# Designing a minibinder against an N-acetyltransferase domain

The surface covered here, on an N-acetyltransferase domain-containing protein, has two parts. One is a stretch of helix and loop where acidic side chains surround exposed hydrophobic ones. The other is a neighboring groove lined by strands and aromatic residues. The 87-residue minibinder lays its second and third helices over the first part and threads its C-terminal tail into the second.

Target sequence: MKIRQARLEDLDRIVELEFENFSVEEAIPPSVFEAHLREIQTSFLVAEKEGRIMGYIEGPVGLHRHLQDQSFTEEIKDYSHEPGGYISVTCLSIAKEAQGLGLGQKLLTALKEVALEDERDGINLTCHDYLIAYYEKHGFVNEGQSQSTFAGETWYDMVWEMKK

Starting binder: MSALEEFIKKQKKQKKLLLEAKKKGASEEEIKKLLEKMKEHMQKALAKLTNPKERRKVIDLFFEMRDLFFKILGKKKIYGFRFNINN

Predicted starting complex, target first:
Amino acid sequence: MKIRQARLEDLDRIVELEFENFSVEEAIPPSVFEAHLREIQTSFLVAEKEGRIMGYIEGPVGLHRHLQDQSFTEEIKDYSHEPGGYISVTCLSIAKEAQGLGLGQKLLTALKEVALEDERDGINLTCHDYLIAYYEKHGFVNEGQSQSTFAGETWYDMVWEMKK
Amino acid sequence: MSALEEFIKKQKKQKKLLLEAKKKGASEEEIKKLLEKMKEHMQKALAKLTNPKERRKVIDLFFEMRDLFFKILGKKKIYGFRFNINN
């Protein structure tokens, strides 16, 4: 299993995974993914096996310690050319045929390696309460209930930081 | 008839059904079933198609249908936290 930065030619396969894993209402269209693939320079990663993408993790670099609602727009901004900042994870998606193989952990680990290499301040995400324990096992710290009410739901701010 | 031409015919039929369902005051659930049927048609077409341009056309036509669905129902597009950490 090889992990690498996503490329524009990955677009159609990424959209296929979107349909496999998410409802018709939640699925992101090719035009939005294309914009994200063009904008996110360092931290949109895919896992591939024998040339087939089996999962991806999407995360623009933002300036804030906690993930901002702007990271979920069609028009995102990637601050990877600025020093520091946090990689904000907006999606983690694993093909059904590759679930249960620890690929989510491998993608998170690869993202931490990108953050270290690029000298980021860390990685942030938001999640529902039932995922807090999962991210805590991966070194994230629960920093409390998010200001976000995205989709009318309750979210928790999770932060992974590199220690000086 | 190619898999792409077959899909286009089904998309046109489903679009007519969607507009007629709105005119008759169909419930959101009834209208959503039409969109889910369209997803099934797309998946069947993608299983047969190998040409990247034809595959992209099928996907784009599906999202045109979804955009109509959102417009008819006055529903916001939802882009969000999409995590499928199933074990």

All structures and binding effects below are model predictions, and experiments could tell a different story. Every mutation is in the binder, and each round is compared with the best design so far.

## Round 1: positions 9, 63 and 65

Glutamate in place of Lys9, methionine in place of Phe63 and phenylalanine in place of Met65 are together predicted to weaken binding. Position 63, in helix 3, keeps the target's Phe19, Pro29 and Pro30 but loses Ala27 and Ile28. Positions 9 (helix 1) and 65 (helix 3) have no lasting target contact before or after, though they could affect the fold. No single mutation can be blamed, and all are dropped.

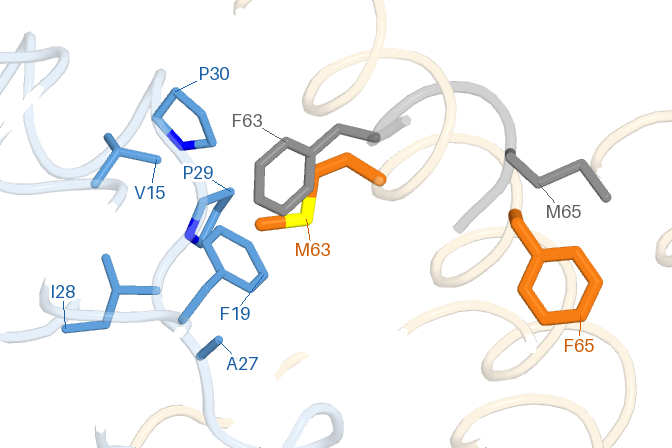
Methionine in place of Phe63 and phenylalanine in place of Met65, with old side chains gray, new ones orange, and target residues including Phe19, Ala27, Ile28 and Pro30 blue. Only one of the repeated predictions is pictured each time, with dashes for its possible hydrogen bonds; a bond that most other predictions lack is treated as absent in the text.

## Round 2: position 53

Glutamate in place of Lys53 leaves predicted binding about the same. Neither side chain engages the target from this spot in helix 3, which probably explains why reversing the charge matters so little. Lys53 stays.

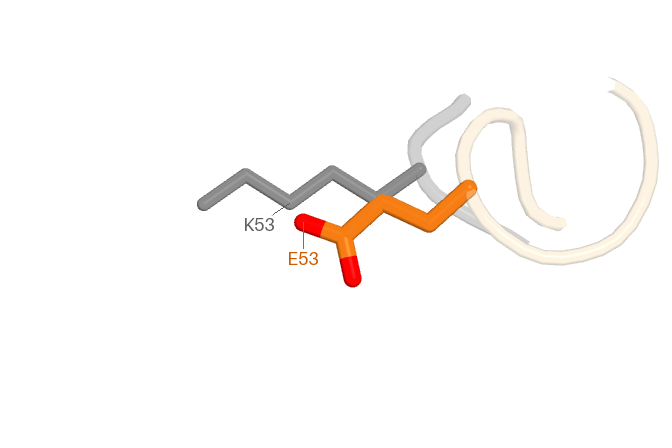
Glutamate in place of Lys53, with no target residue near enough to draw.

## Round 3: position 77

The calculation is indifferent to alanine in place of Lys77. This tail residue gives up its salt bridge to the target's Glu74, and the binder's Tyr79 loses its hydrogen bond to the same glutamate. Those links appear dispensable, but with no gain the mutation is not kept.

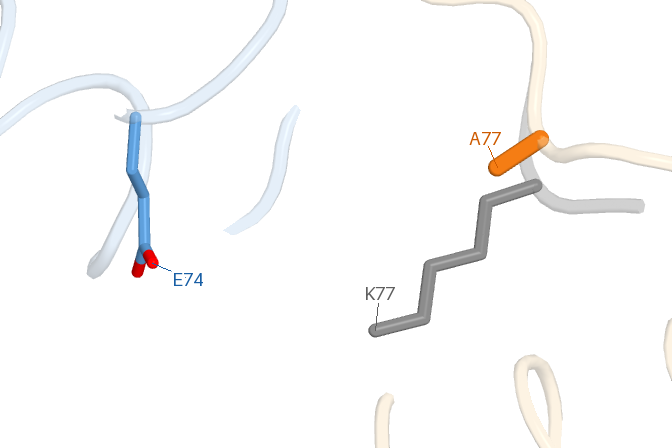
Alanine in place of Lys77, beside the target's Glu74.

## Round 4: position 86

With threonine in place of Asn86, predicted binding hardly moves. Asparagine, near the tail's tip, hydrogen-bonds to the target's Gln99, while threonine makes no lasting contact. An exposed hydrogen bond often adds little because water can replace it. Asn86 remains.

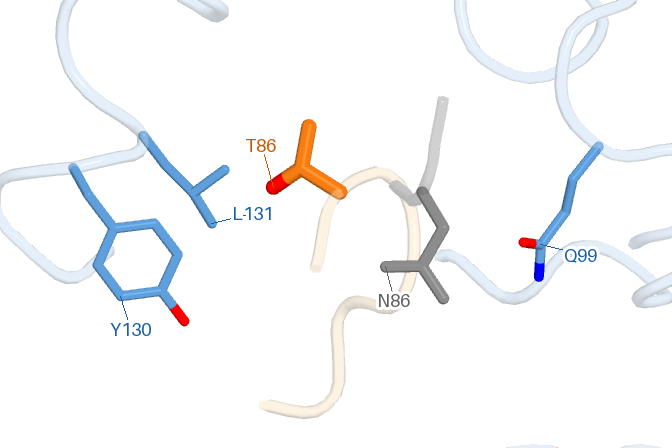
Threonine in place of Asn86, with the target's Gln99, Tyr130 and Leu131.

## Round 5: position 56

Asparagine in place of Arg56 is disfavored by the calculation. From helix 3, arginine forms a salt bridge with the target's Asp12 and rests against Pro30. The mutant cannot be placed reliably on the target, so its contacts are unknown. A short, neutral side chain plausibly lacks the reach and charge this acidic edge calls for, and Arg56 is retained.

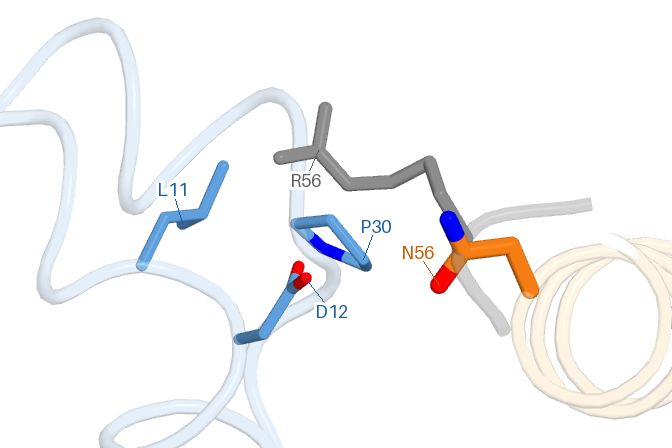
Asparagine in place of Arg56, near the target's Leu11, Asp12 and Pro30.

## Round 6: positions 36 and 70

Proline in place of Glu36, paired with tryptophan in place of Phe70, is predicted to weaken binding. Position 36 loses the target's Val24, while position 70 in helix 3 still lies against Glu25. The binder's Lys32 and Lys75 both lose their salt bridges to that glutamate. Proline may distort helix 2, though the bulkier tryptophan could also contribute. Neither is kept.

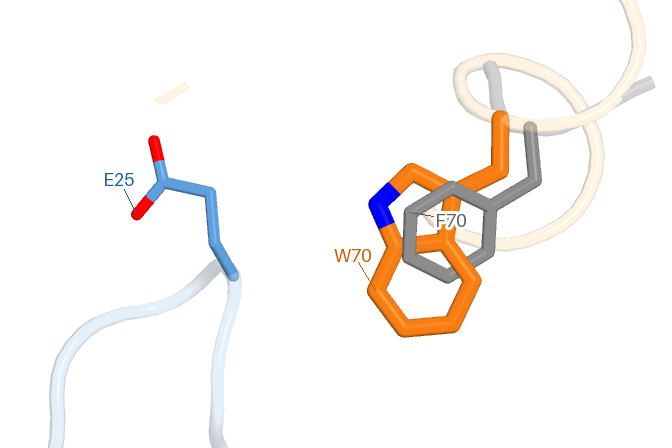
Tryptophan in place of Phe70 beside the target's Glu25, with the old binder superimposed on the new pose.

## Round 7: positions 55, 56 and 62

Alanine in place of Arg55, phenylalanine in place of Arg56 and lysine in place of Phe62 are strongly disfavored by the calculation. No dependable binding arrangement emerges. These helix 3 mutations remove the arginines that pair with the target's Glu16 and Asp12, and put a charge where a ring covered its Phe19 and Val24. Any of these could be costly, and the set is discarded.

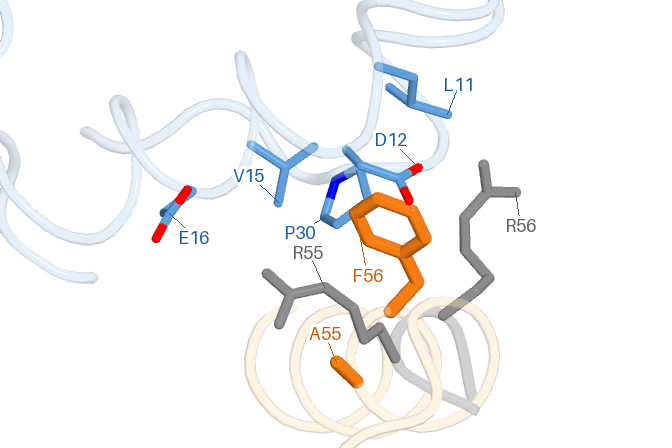
Alanine in place of Arg55 and phenylalanine in place of Arg56, near the target's Asp12, Glu16 and Pro30.

## Round 8: position 79

Histidine in place of Tyr79 makes little difference to predicted binding. In the tail, tyrosine touches the target's Ile28, Pro29, Val32 and Glu74, whereas histidine settles against Phe72 and Phe150. The loop seems able to trade one set of partners for another. Tyr79 stays.

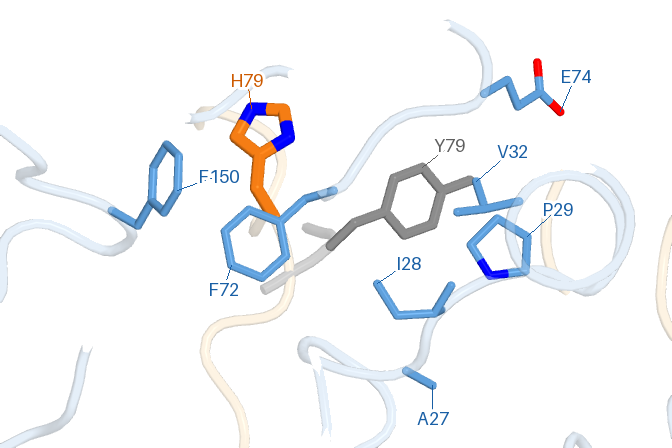
Histidine in place of Tyr79, among the target's Ile28, Pro29, Phe72, Glu74 and Phe150.

## Round 9: positions 36, 63 and 82

Binding is predicted to weaken with aspartate in place of Glu36, tyrosine in place of Phe63 and leucine in place of Arg82. The shorter Asp36 only grazes the target's Val24, and Tyr63 loses Phe19 and Ile28. In the tail's strand, Leu82 touches the target's Phe22 and Glu26 but lacks arginine's salt bridges to Glu18 and Glu58 and its backbone pairing with Leu92. That loss is a plausible cause, although it is not isolated. None is carried forward.

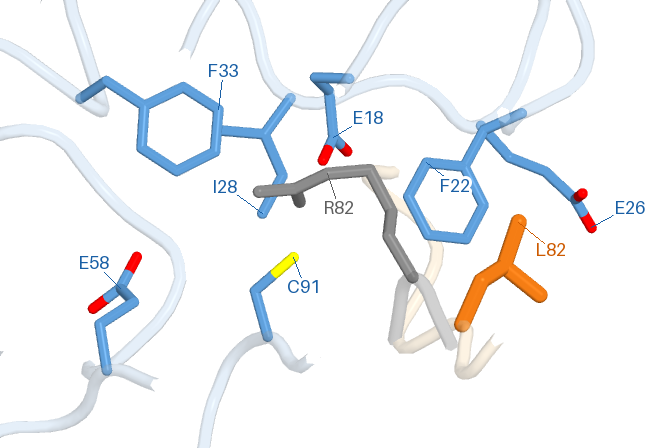
Leucine in place of Arg82, with the target's Glu18, Phe22, Glu26 and Glu58.

## Round 10: position 75

Arginine in place of Lys75 is neutral in the calculation. Both side chains form a salt bridge from the start of the tail to the target's Glu25, so either positive residue seems to serve. Lysine is retained.

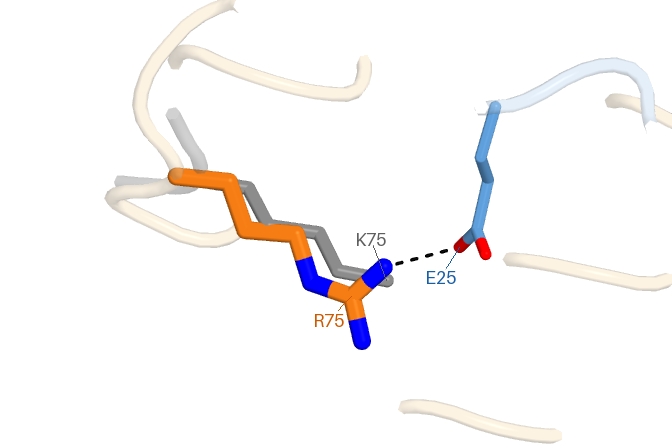
Arginine in place of Lys75, next to the target's Glu25.

## Round 11: positions 52, 59 and 84

Lysine in place of Pro52, alanine in place of Ile59 and serine in place of Asn84 are together predicted to strengthen binding. In helix 3, Lys52 lies against the target's Asp12, which proline only brushed. Ala59 gives up the target's Val15 but keeps Phe19 and Pro30. The binder's Arg55 now pairs with Asp12, and Arg56 gains a salt bridge to the target's Glu34.

In the strand, Ser84 loses a hydrogen bond to the target's Asn21 but preserves those to the backbone of Leu92 and Ile94. Better charge matching along helix 3 may explain the gain, though credit cannot be divided. All three are carried forward.

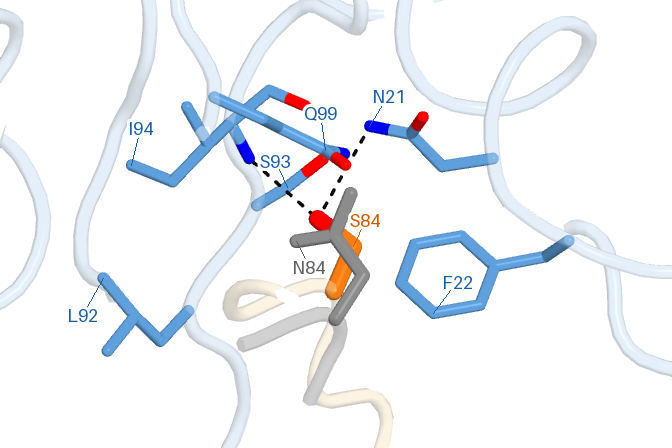
Serine in place of Asn84, with the target's Asn21, Leu92 and Ile94.

## Round 12: positions 63 and 72

The calculation favors methionine in place of Phe63 combined with leucine in place of Ile72, both in helix 3. Met63 touches the target's Phe19, Ala27 and Pro29, letting go of Ile28 and Pro30, while position 72 stays off the interface. Elsewhere, the binder's Phe69 reaches the target's Glu25, and Phe81 gains Val89 and Thr90, suggesting a small repositioning.

Met63 also appeared in the disfavored set of round 1, so its effect may depend on the accompanying residues. Both mutations join the best design so far.

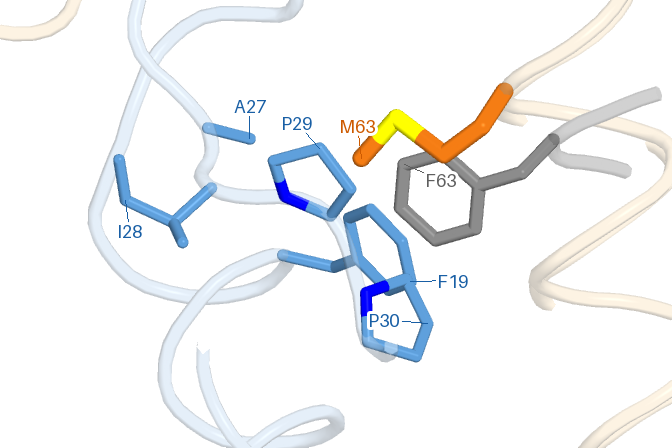
Methionine in place of Phe63, against the target's Phe19, Ala27, Ile28, Pro29 and Pro30.

## Round 13: positions 60 and 81

Alanine in place of Asp60 with leucine in place of Phe81 is predicted to weaken binding sharply. The modelled complex is too uncertain to read contacts from. Asp60, in helix 3, only skims the target's Pro30, whereas Phe81 in the tail nestles among Phe72, Val89, Thr90 and Thr126. Underfilling that pocket is the likelier cause, though untested alone. Both are dropped.

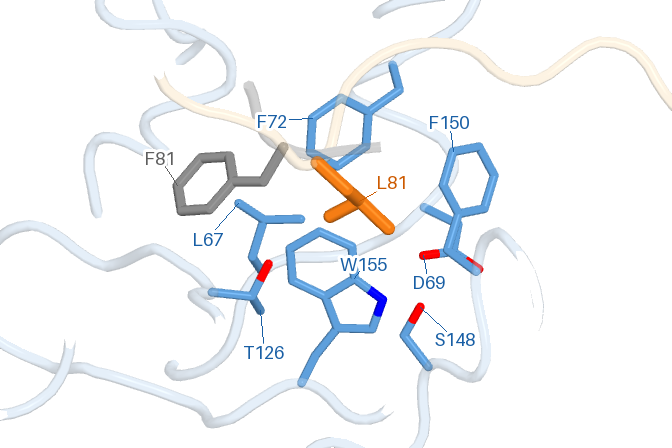
Leucine in place of Phe81, near the target's Phe72, Thr126, Phe150 and Trp155.

## Round 14: positions 32, 75 and 83

Glutamate in place of Lys32, arginine in place of Lys75 and leucine in place of Phe83 are heavily disfavored by the calculation. The binder has no trustworthy placement. Arg75 was neutral in round 10, which points toward the other two. Glu32 in helix 2 replaces a salt bridge to the target's Glu25 with likely repulsion, and Leu83 removes the strand's ring from Leu92, Leu131 and Tyr135 in the target's groove. The set is discarded.

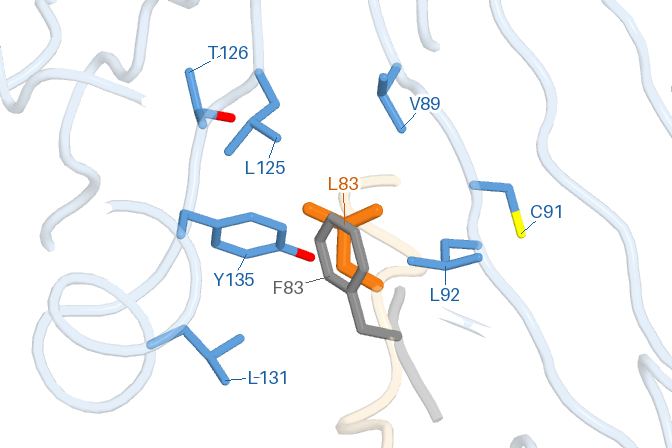
Leucine in place of Phe83, among the target's Leu92, Leu131 and Tyr135.

## Round 15: position 31

Leucine in place of Ile31 is predicted to strengthen binding. Neither residue contacts the target, but the binder's neighboring Lys32 gains the target's Val24, and Arg82 regains contact with Glu18. Leucine suits helices better than the beta-branched isoleucine, so it may steady helix 2 and help indirectly. It is kept.

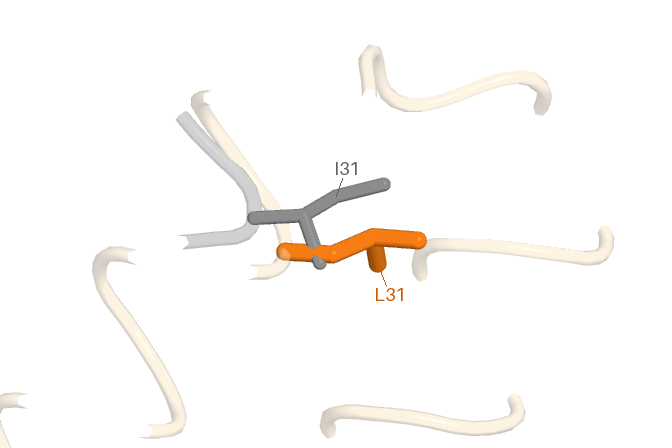
Leucine in place of Ile31, with no target residue close enough to show.

## Round 16: position 43

The calculation disfavors leucine in place of Gln43. Both side chains just skirt the target's Phe19 and Glu20 from helix 2, and the binder's distant Phe81 loses the target's Thr126. The contacts offer no clear explanation. Gln43 stays.

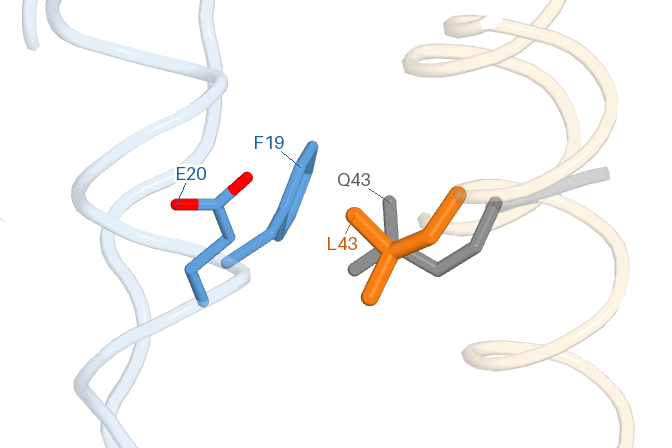
Leucine in place of Gln43, near the target's Phe19 and Glu20.

## The resulting design

The best design overall comes from round 15 and carries Leu31, Lys52, Ala59, Met63, Leu72 and Ser84. The calculation favors it strongly over the start and models its interface with confidence.

Final binder: MSALEEFIKKQKKQKKLLLEAKKKGASEEELKKLLEKMKEHMQKALAKLTNKKERRKVADLFMEMRDLFFKLLGKKKIYGFRFSINN

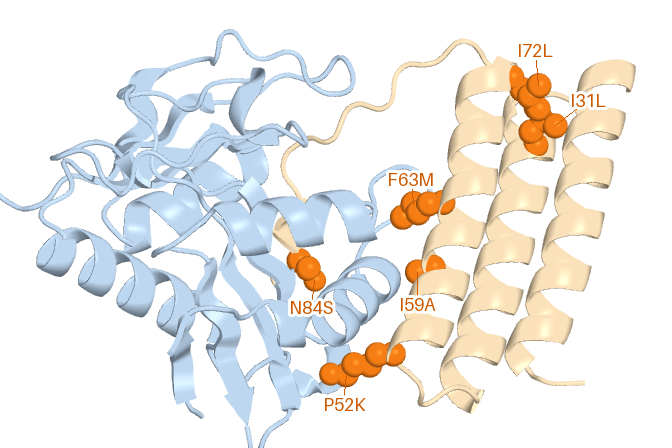
The final complex, with the target pale blue, the binder pale orange and side chains that differ from the start as orange spheres.

## What this target wants from a binder

The predictions favor hydrophobic cover over the target's Phe19, Val24 and nearby prolines, supplied by the binder's Leu35, Met42, Ala59, Phe62 and Met63. Around that patch they favor long, positive side chains: binder positions 52, 55 and 56 facing the target's Asp12, Glu16 and Glu34, and positions 32 and 75 facing Glu25. The binder's Arg66 hydrogen-bonds to the backbone of the target's Val24, Glu25 and Ala27, though it was never varied.

In the groove, the favored designs keep phenylalanines at binder positions 81 and 83, Arg82 paired with the target's Glu18, and backbone pairing with its Leu92. Binder positions 53, 77, 79 and 86 each tolerate the substitution tried, and helix-friendly residues away from the interface are worth exploring.

The predictions argue against asparagine at binder position 56 and leucine at 43. With less certainty, since these came in combinations, they also argue against proline within helix 2, a charge at position 62, a new acid facing the target's Glu25, and leucine anywhere from binder position 81 to 83.